# Substitutions in a minibinder against a Marinicella hemerythrin-domain protein

The target was a hemerythrin HHE cation binding domain-containing protein from Marinicella, possibly represented here by a single domain. Its site was a helical surface where acidic and basic side chains mingled with histidines and nonpolar patches.

Target sequence: MKIFKSIEQDHHIQRQLVDQLLATSGESDERKQIFADLKKELSAHADAEERYFYVPLIKLDSTQESARHAIAEHHEIDELVKQLEQTEYSSPTWLKYAKDLGHKVNHHLAEEEQDYFPVAQKILSDDRAQQLGDEYLSAMLQARTG

The starting design, a 76-residue minibinder: SAKRREIRRLEREIRRVDREEDAALDRKERRWDELEEAGGSLDEFSDPRSEAGRFTKAALKEKRRLRRRIEELRRQ

Two binder helices met this surface, and each step was made from, and compared with, the best design so far. All structures and outcomes described here were computed predictions, untested by experiment.

1. Serine was put in place of Arg49, a residue of binder helix 2 that hydrogen-bonded to target Ser43 and formed a salt bridge with Asp78. Predicted binding was essentially unchanged, and arginine stayed. The serine only grazed target Asp47, suggesting that the lost polar links brought little net benefit in this setting.

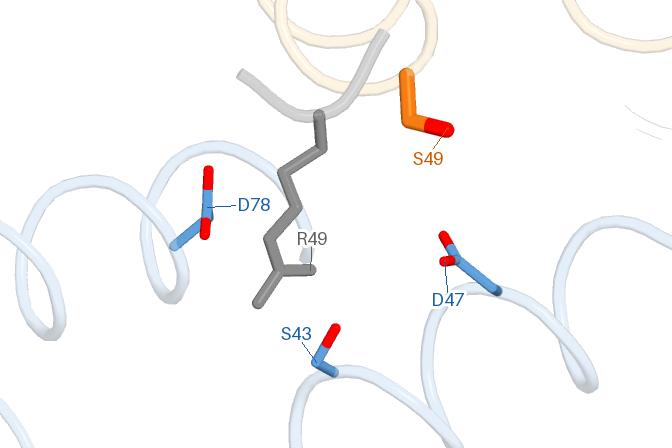
Serine (orange) in place of Arg49 (gray), with target Ser43, Asp47 and Asp78 in blue. Throughout, dashed lines are the polar contacts of just the one model drawn; the text goes by what most predictions agree on, which may be fewer bonds.

2. Leucine was tried in place of Asp43, which sat on helix 2 without lasting contact with the target. The calculation disfavored the substitution, and it was dropped. Leucine did rest against target Lys40 and Ala143, so the contacts alone did not explain the loss.

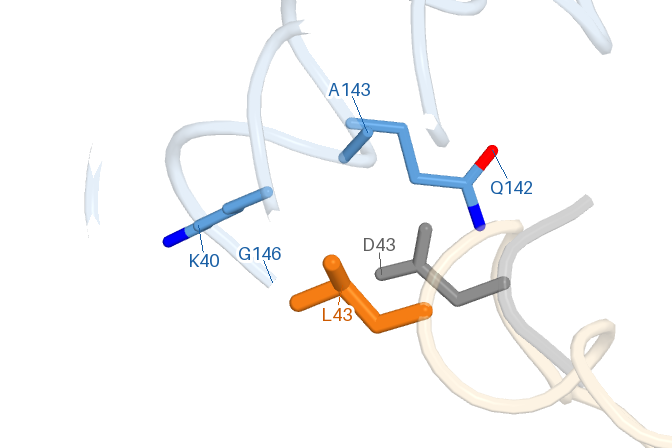
Leucine in place of Asp43, with target Lys40, Gln142, Ala143 and Gly146.

3. Lysine went in place of Arg54, which lay against target His75 from helix 2. Expected affinity stayed about level, and the design was left as it was. Lysine preserved both the positive charge and the His75 contact, probably making the two residues interchangeable here.

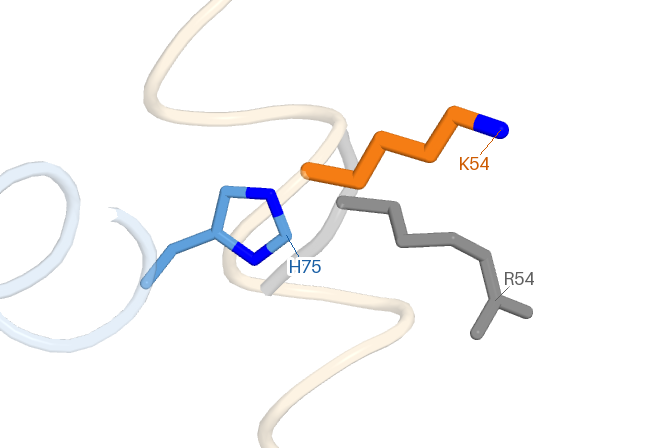
Lysine in place of Arg54, with target His75.

4. Glutamate in place of Arg54 reversed the charge beside target His75. The result was a predicted gain, and this became the best design so far. Glutamate still lay against His75, while binder Ser46 gained a hydrogen bond to target Asp47, binder Leu42 reached target Ala143, and binder Asp18 approached the like-charged target Glu65. Since lysine had made little difference, the change of charge was a likely cause, perhaps through a small shift in how the binder sat.

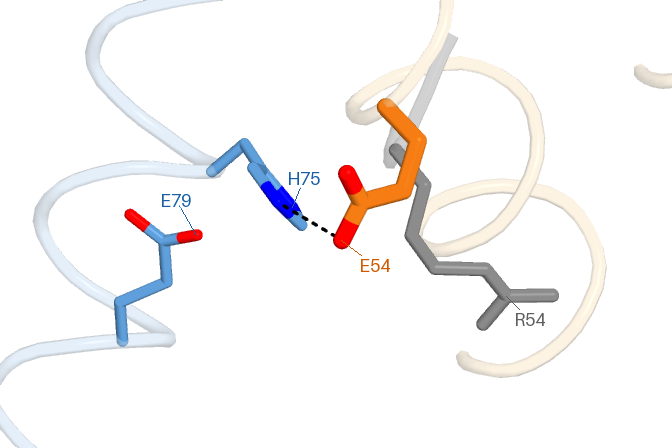
Glutamate in place of Arg54, with target His75 and Glu79.

5. Histidine was introduced in place of Gly53, where helix 2 just brushed target His75. Predicted binding was weaker, so glycine remained. The histidine packed against and hydrogen-bonded to target His75 and Glu79, but binder Leu25 lost target Ile58 and binder Leu42 lost target Ala143. Added bulk may have tilted the binder, making local contacts at the expense of distant ones.

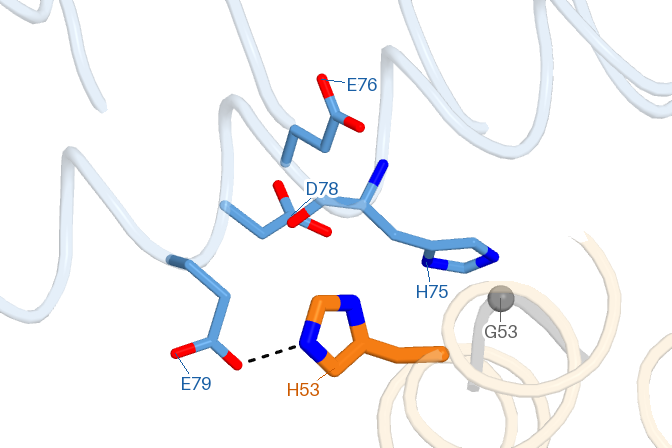
Histidine in place of Gly53, with target His75, Glu76, Asp78 and Glu79.

6. On binder helix 1, glutamine went in place of Glu21, which packed against target Arg68 and formed a salt bridge with it. This was expected to reduce affinity and was not kept. Glutamine retained the packing and made a hydrogen bond, but a neutral amide was probably a poorer partner for arginine than a charged carboxylate.

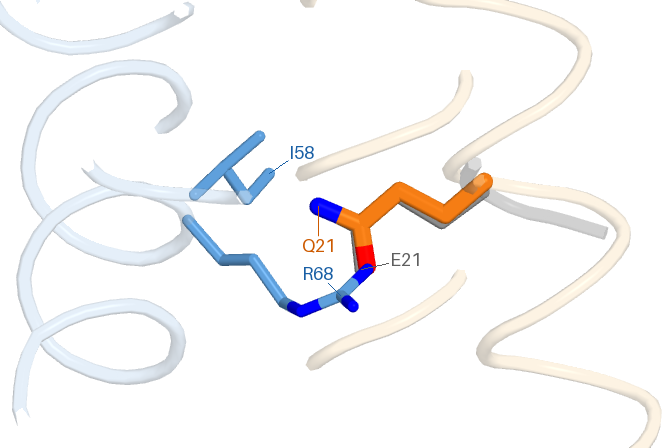
Glutamine in place of Glu21, with target Ile58 and Arg68.

7. Helix 1 received proline in place of Leu25, which touched target Ile58, and valine in place of Glu29, which paired with target Lys59. The predicted loss was large, and both were discarded. The binder could no longer be placed reliably on the target. Proline breaks a helix's backbone hydrogen bonding and was a plausible cause, although its effect was not separated from valine's.

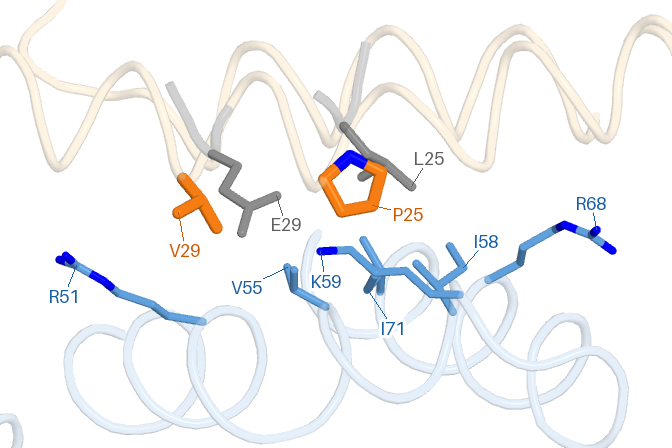
Proline in place of Leu25 and valine in place of Glu29, with target residues including Ile58, Lys59 and Ile71.

8. Lysine was tried in place of Arg67, the helix 2 residue that formed a salt bridge with target Glu65. The calculation showed no clear preference, and arginine stayed. Lysine kept that bridge, although the one from binder Lys63 to Glu65 disappeared. Either cation seemed adequate.

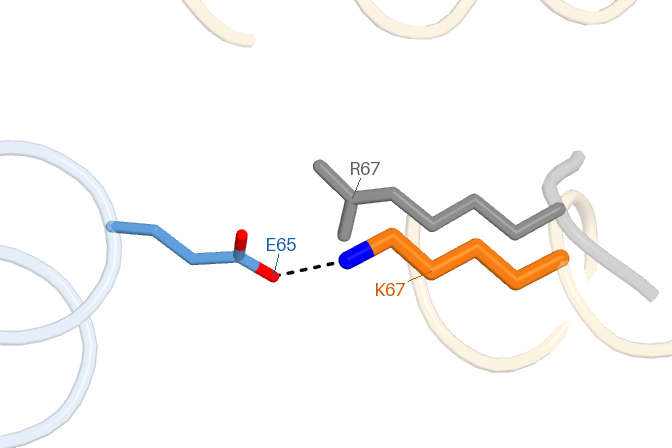
Lysine in place of Arg67, with target Glu65.

9. This step combined proline in place of Glu36 with phenylalanine in place of Gly53. The helix 1 glutamate had packed and paired with target Arg51, while the glycine lightly touched target His75. The pair was strongly disfavored by the calculation and set aside. No dependable bound arrangement emerged. Helix disruption, a lost salt bridge or crowding near His75 could each have contributed.

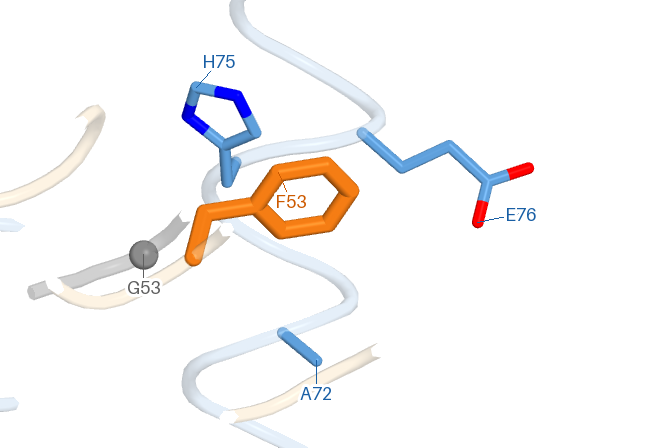
Phenylalanine in place of Gly53, with target Ala72, His75 and Glu76.

10. Helix 2 received glutamate in place of Leu60, which rested on target His69 and Ala72, and glutamine in place of Arg67, the partner of target Glu65. Predicted affinity hardly moved, and neither was adopted. The glutamate packed against and hydrogen-bonded to His69 but lay near the negative target Glu76, while the glutamine made no persistent contact. Gains and losses may have cancelled, or both positions may have been tolerant.

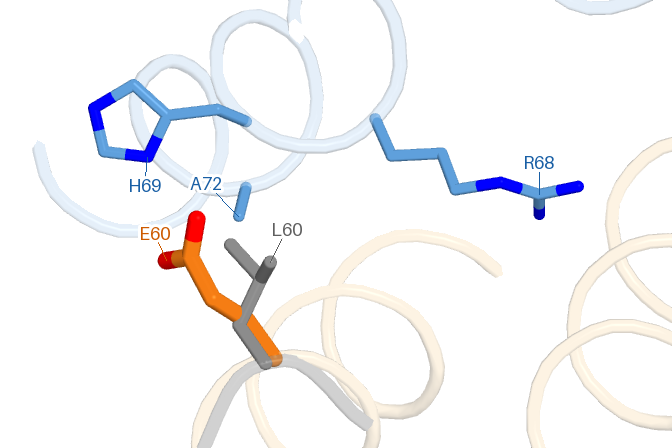
Glutamate in place of Leu60, with target Arg68, His69 and Ala72.

11. Glutamine in place of Glu21, the partner of target Arg68, was combined with asparagine in place of Arg64, which skimmed target His69 from helix 2. Predicted binding was far weaker, and both were rejected. The modelled complex was too uncertain for contacts to be read. The loss exceeded that of glutamine alone, suggesting that position 64 also mattered, perhaps because asparagine supports helices poorly.

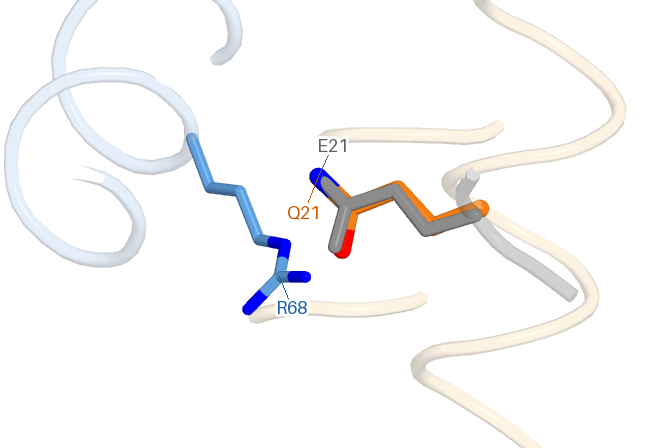
Glutamine in place of Glu21, with target Arg68.

12. Histidine went in place of Leu42, a helix 2 residue nestled against target Ala44, Asp47, Ala139 and Ala143. The substitution was expected to enhance affinity and was carried forward. Histidine made only glancing contact with Asp47. Near target Glu65, both the like-charge approach of binder Asp18 and the salt bridge from binder Lys63 vanished. A polar ring may have suited Asp47 better than leucine did, but the contacts offered no clear explanation.

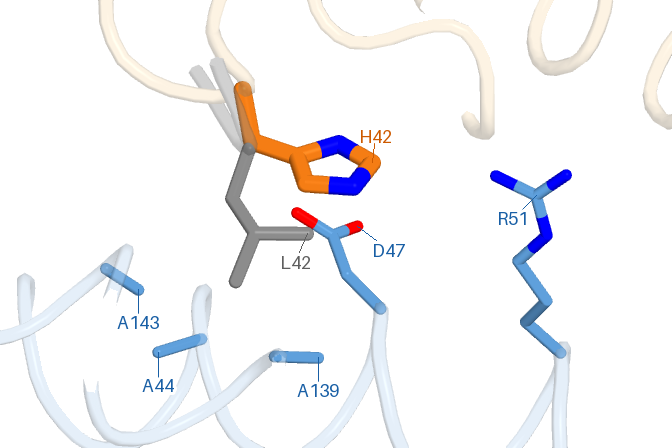
Histidine in place of Leu42, with target Ala44, Asp47, Arg51, Ala139 and Ala143.

13. Leucine was put in place of Glu29, which by then lay against target Val55. A predicted loss followed, and glutamate was retained. Leucine touched target Arg51 and Val55, and binder Leu25 gained Val55 but left target Ile71. Binder Arg49 also lost its packing on target Ala46 and Asp47. This rearrangement, or the removal of a negative charge near Arg51, may have outweighed the new packing.

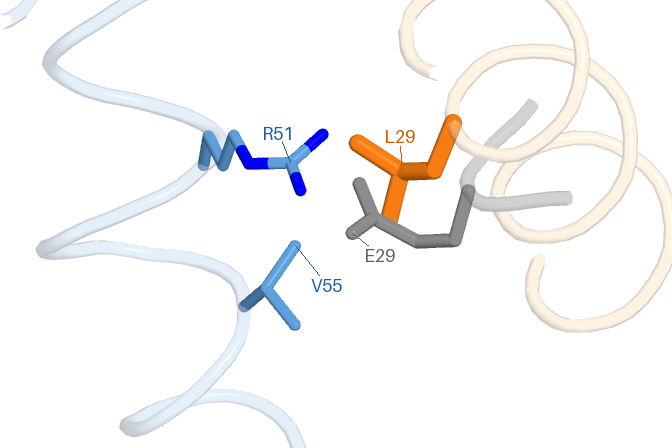
Leucine in place of Glu29, with target Arg51 and Val55.

14. Helix 1 received aspartate in place of Glu21, which packed and paired with target Arg68, and phenylalanine in place of Trp32, which covered target Glu50 and Arg51. The calculation favored the pair, and both entered the best design so far. Aspartate kept the salt bridge without the packing, and phenylalanine stayed on Arg51. Binder Glu29 also reached Arg51, and binder His42 hydrogen-bonded to target Asp47. Smaller side chains of similar chemistry may have improved the fit, though neither substitution could be credited alone.

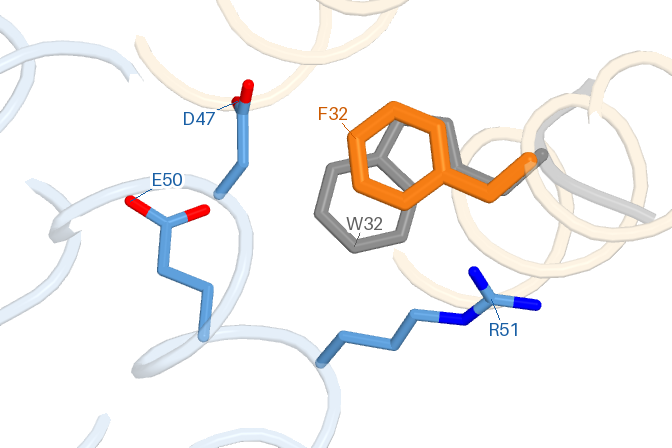
Phenylalanine in place of Trp32, with target Asp47, Glu50 and Arg51.

15. Threonine in place of Ser41, a loop residue with no stable target contact, accompanied histidine in place of Ser50, which grazed target His75 and Lys82 from helix 2. Predicted binding was much the same, so both serines stayed. Histidine settled against His75 and binder Glu29 gained a salt bridge to target Arg51, while threonine remained unengaged. The added contacts apparently brought little net benefit.

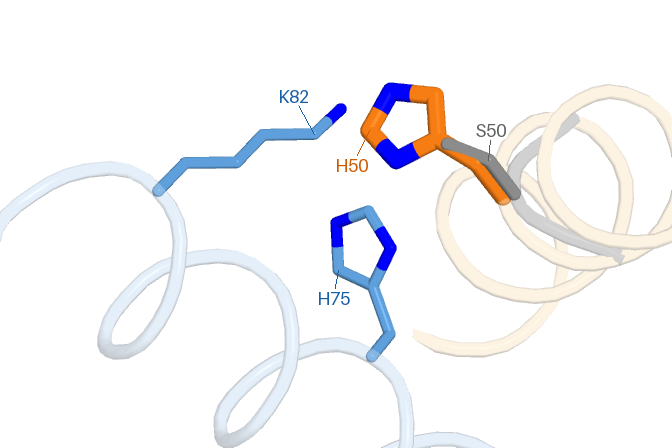
Histidine in place of Ser50, with target His75 and Lys82.

16. Arginine was tried in place of Phe32, whose ring lay against target Arg51. It was expected to reduce affinity sharply and was not kept. The new arginine formed a salt bridge with target Asp47 but brought its positive charge beside Arg51, and Asp47 lost its hydrogen bond from binder His42 and its salt bridge with binder Arg49. Repulsion and competition for Asp47 probably both contributed.

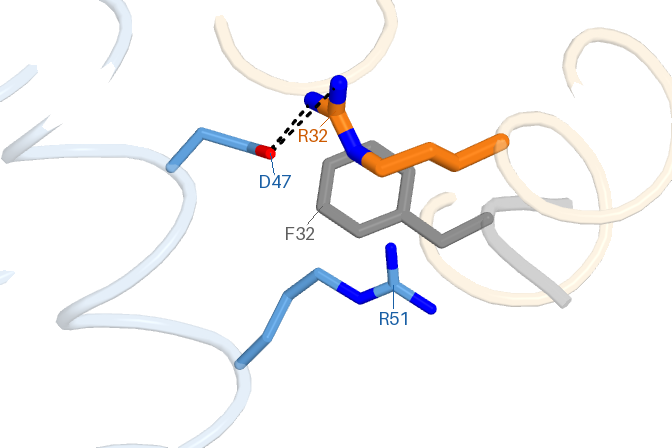
Arginine in place of Phe32, with target Asp47 and Arg51.

The best design overall came from step 14, and its predicted binding was far stronger than that of the start, with a confidently modelled interface. It carried aspartate in place of Glu21, phenylalanine in place of Trp32, histidine in place of Leu42 and glutamate in place of Arg54.

Final sequence: SAKRREIRRLEREIRRVDREDDAALDRKERRFDELEEAGGSHDEFSDPRSEAGEFTKAALKEKRRLRRRIEELRRQ

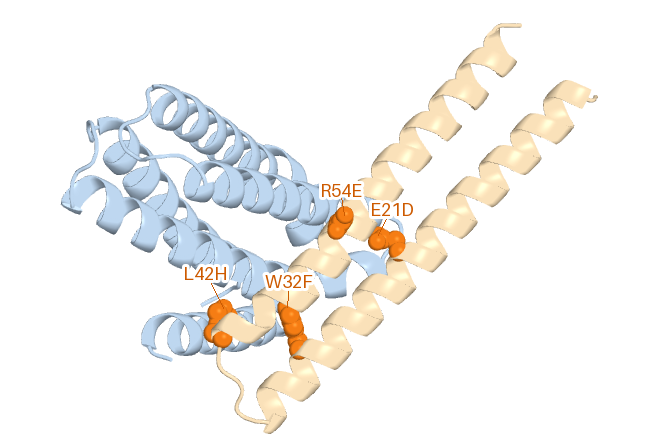
The final complex, with the target pale blue, the binder pale orange and the side chains that differ from the start as orange spheres.

On helix 1, the predictions favored acidic side chains facing the target's arginines. Binder Asp18, Asp21 and Asp22 surrounded target Arg68, and position 21 did better with a carboxylate than with an amide. Binder Asp33 and Glu36 paired with target Arg51, alongside glutamate at 29 and an aromatic ring at 32. Binder Leu25 supplied nonpolar packing against target Ile58 and Ile71, and binder Lys28 paired with target Glu50.

On helix 2, the predictions favored histidine at 42 beside target Asp47, and glycine at 53 and glutamate at 54 beside target His75. Binder Thr56, Lys57 and Lys63 reached target Ile71, Glu79 and Glu65, respectively, but were never varied. Positions 49, 60 and 67 also made contacts, yet tolerated the substitutions tried.

The calculation disfavored bulk at binder position 53, leucine in place of the acids at 29 or 43, arginine at 32, and both combinations that put proline into helix 1. Additional contacts at one position were not enough for a predicted gain, particularly when contacts elsewhere were lost.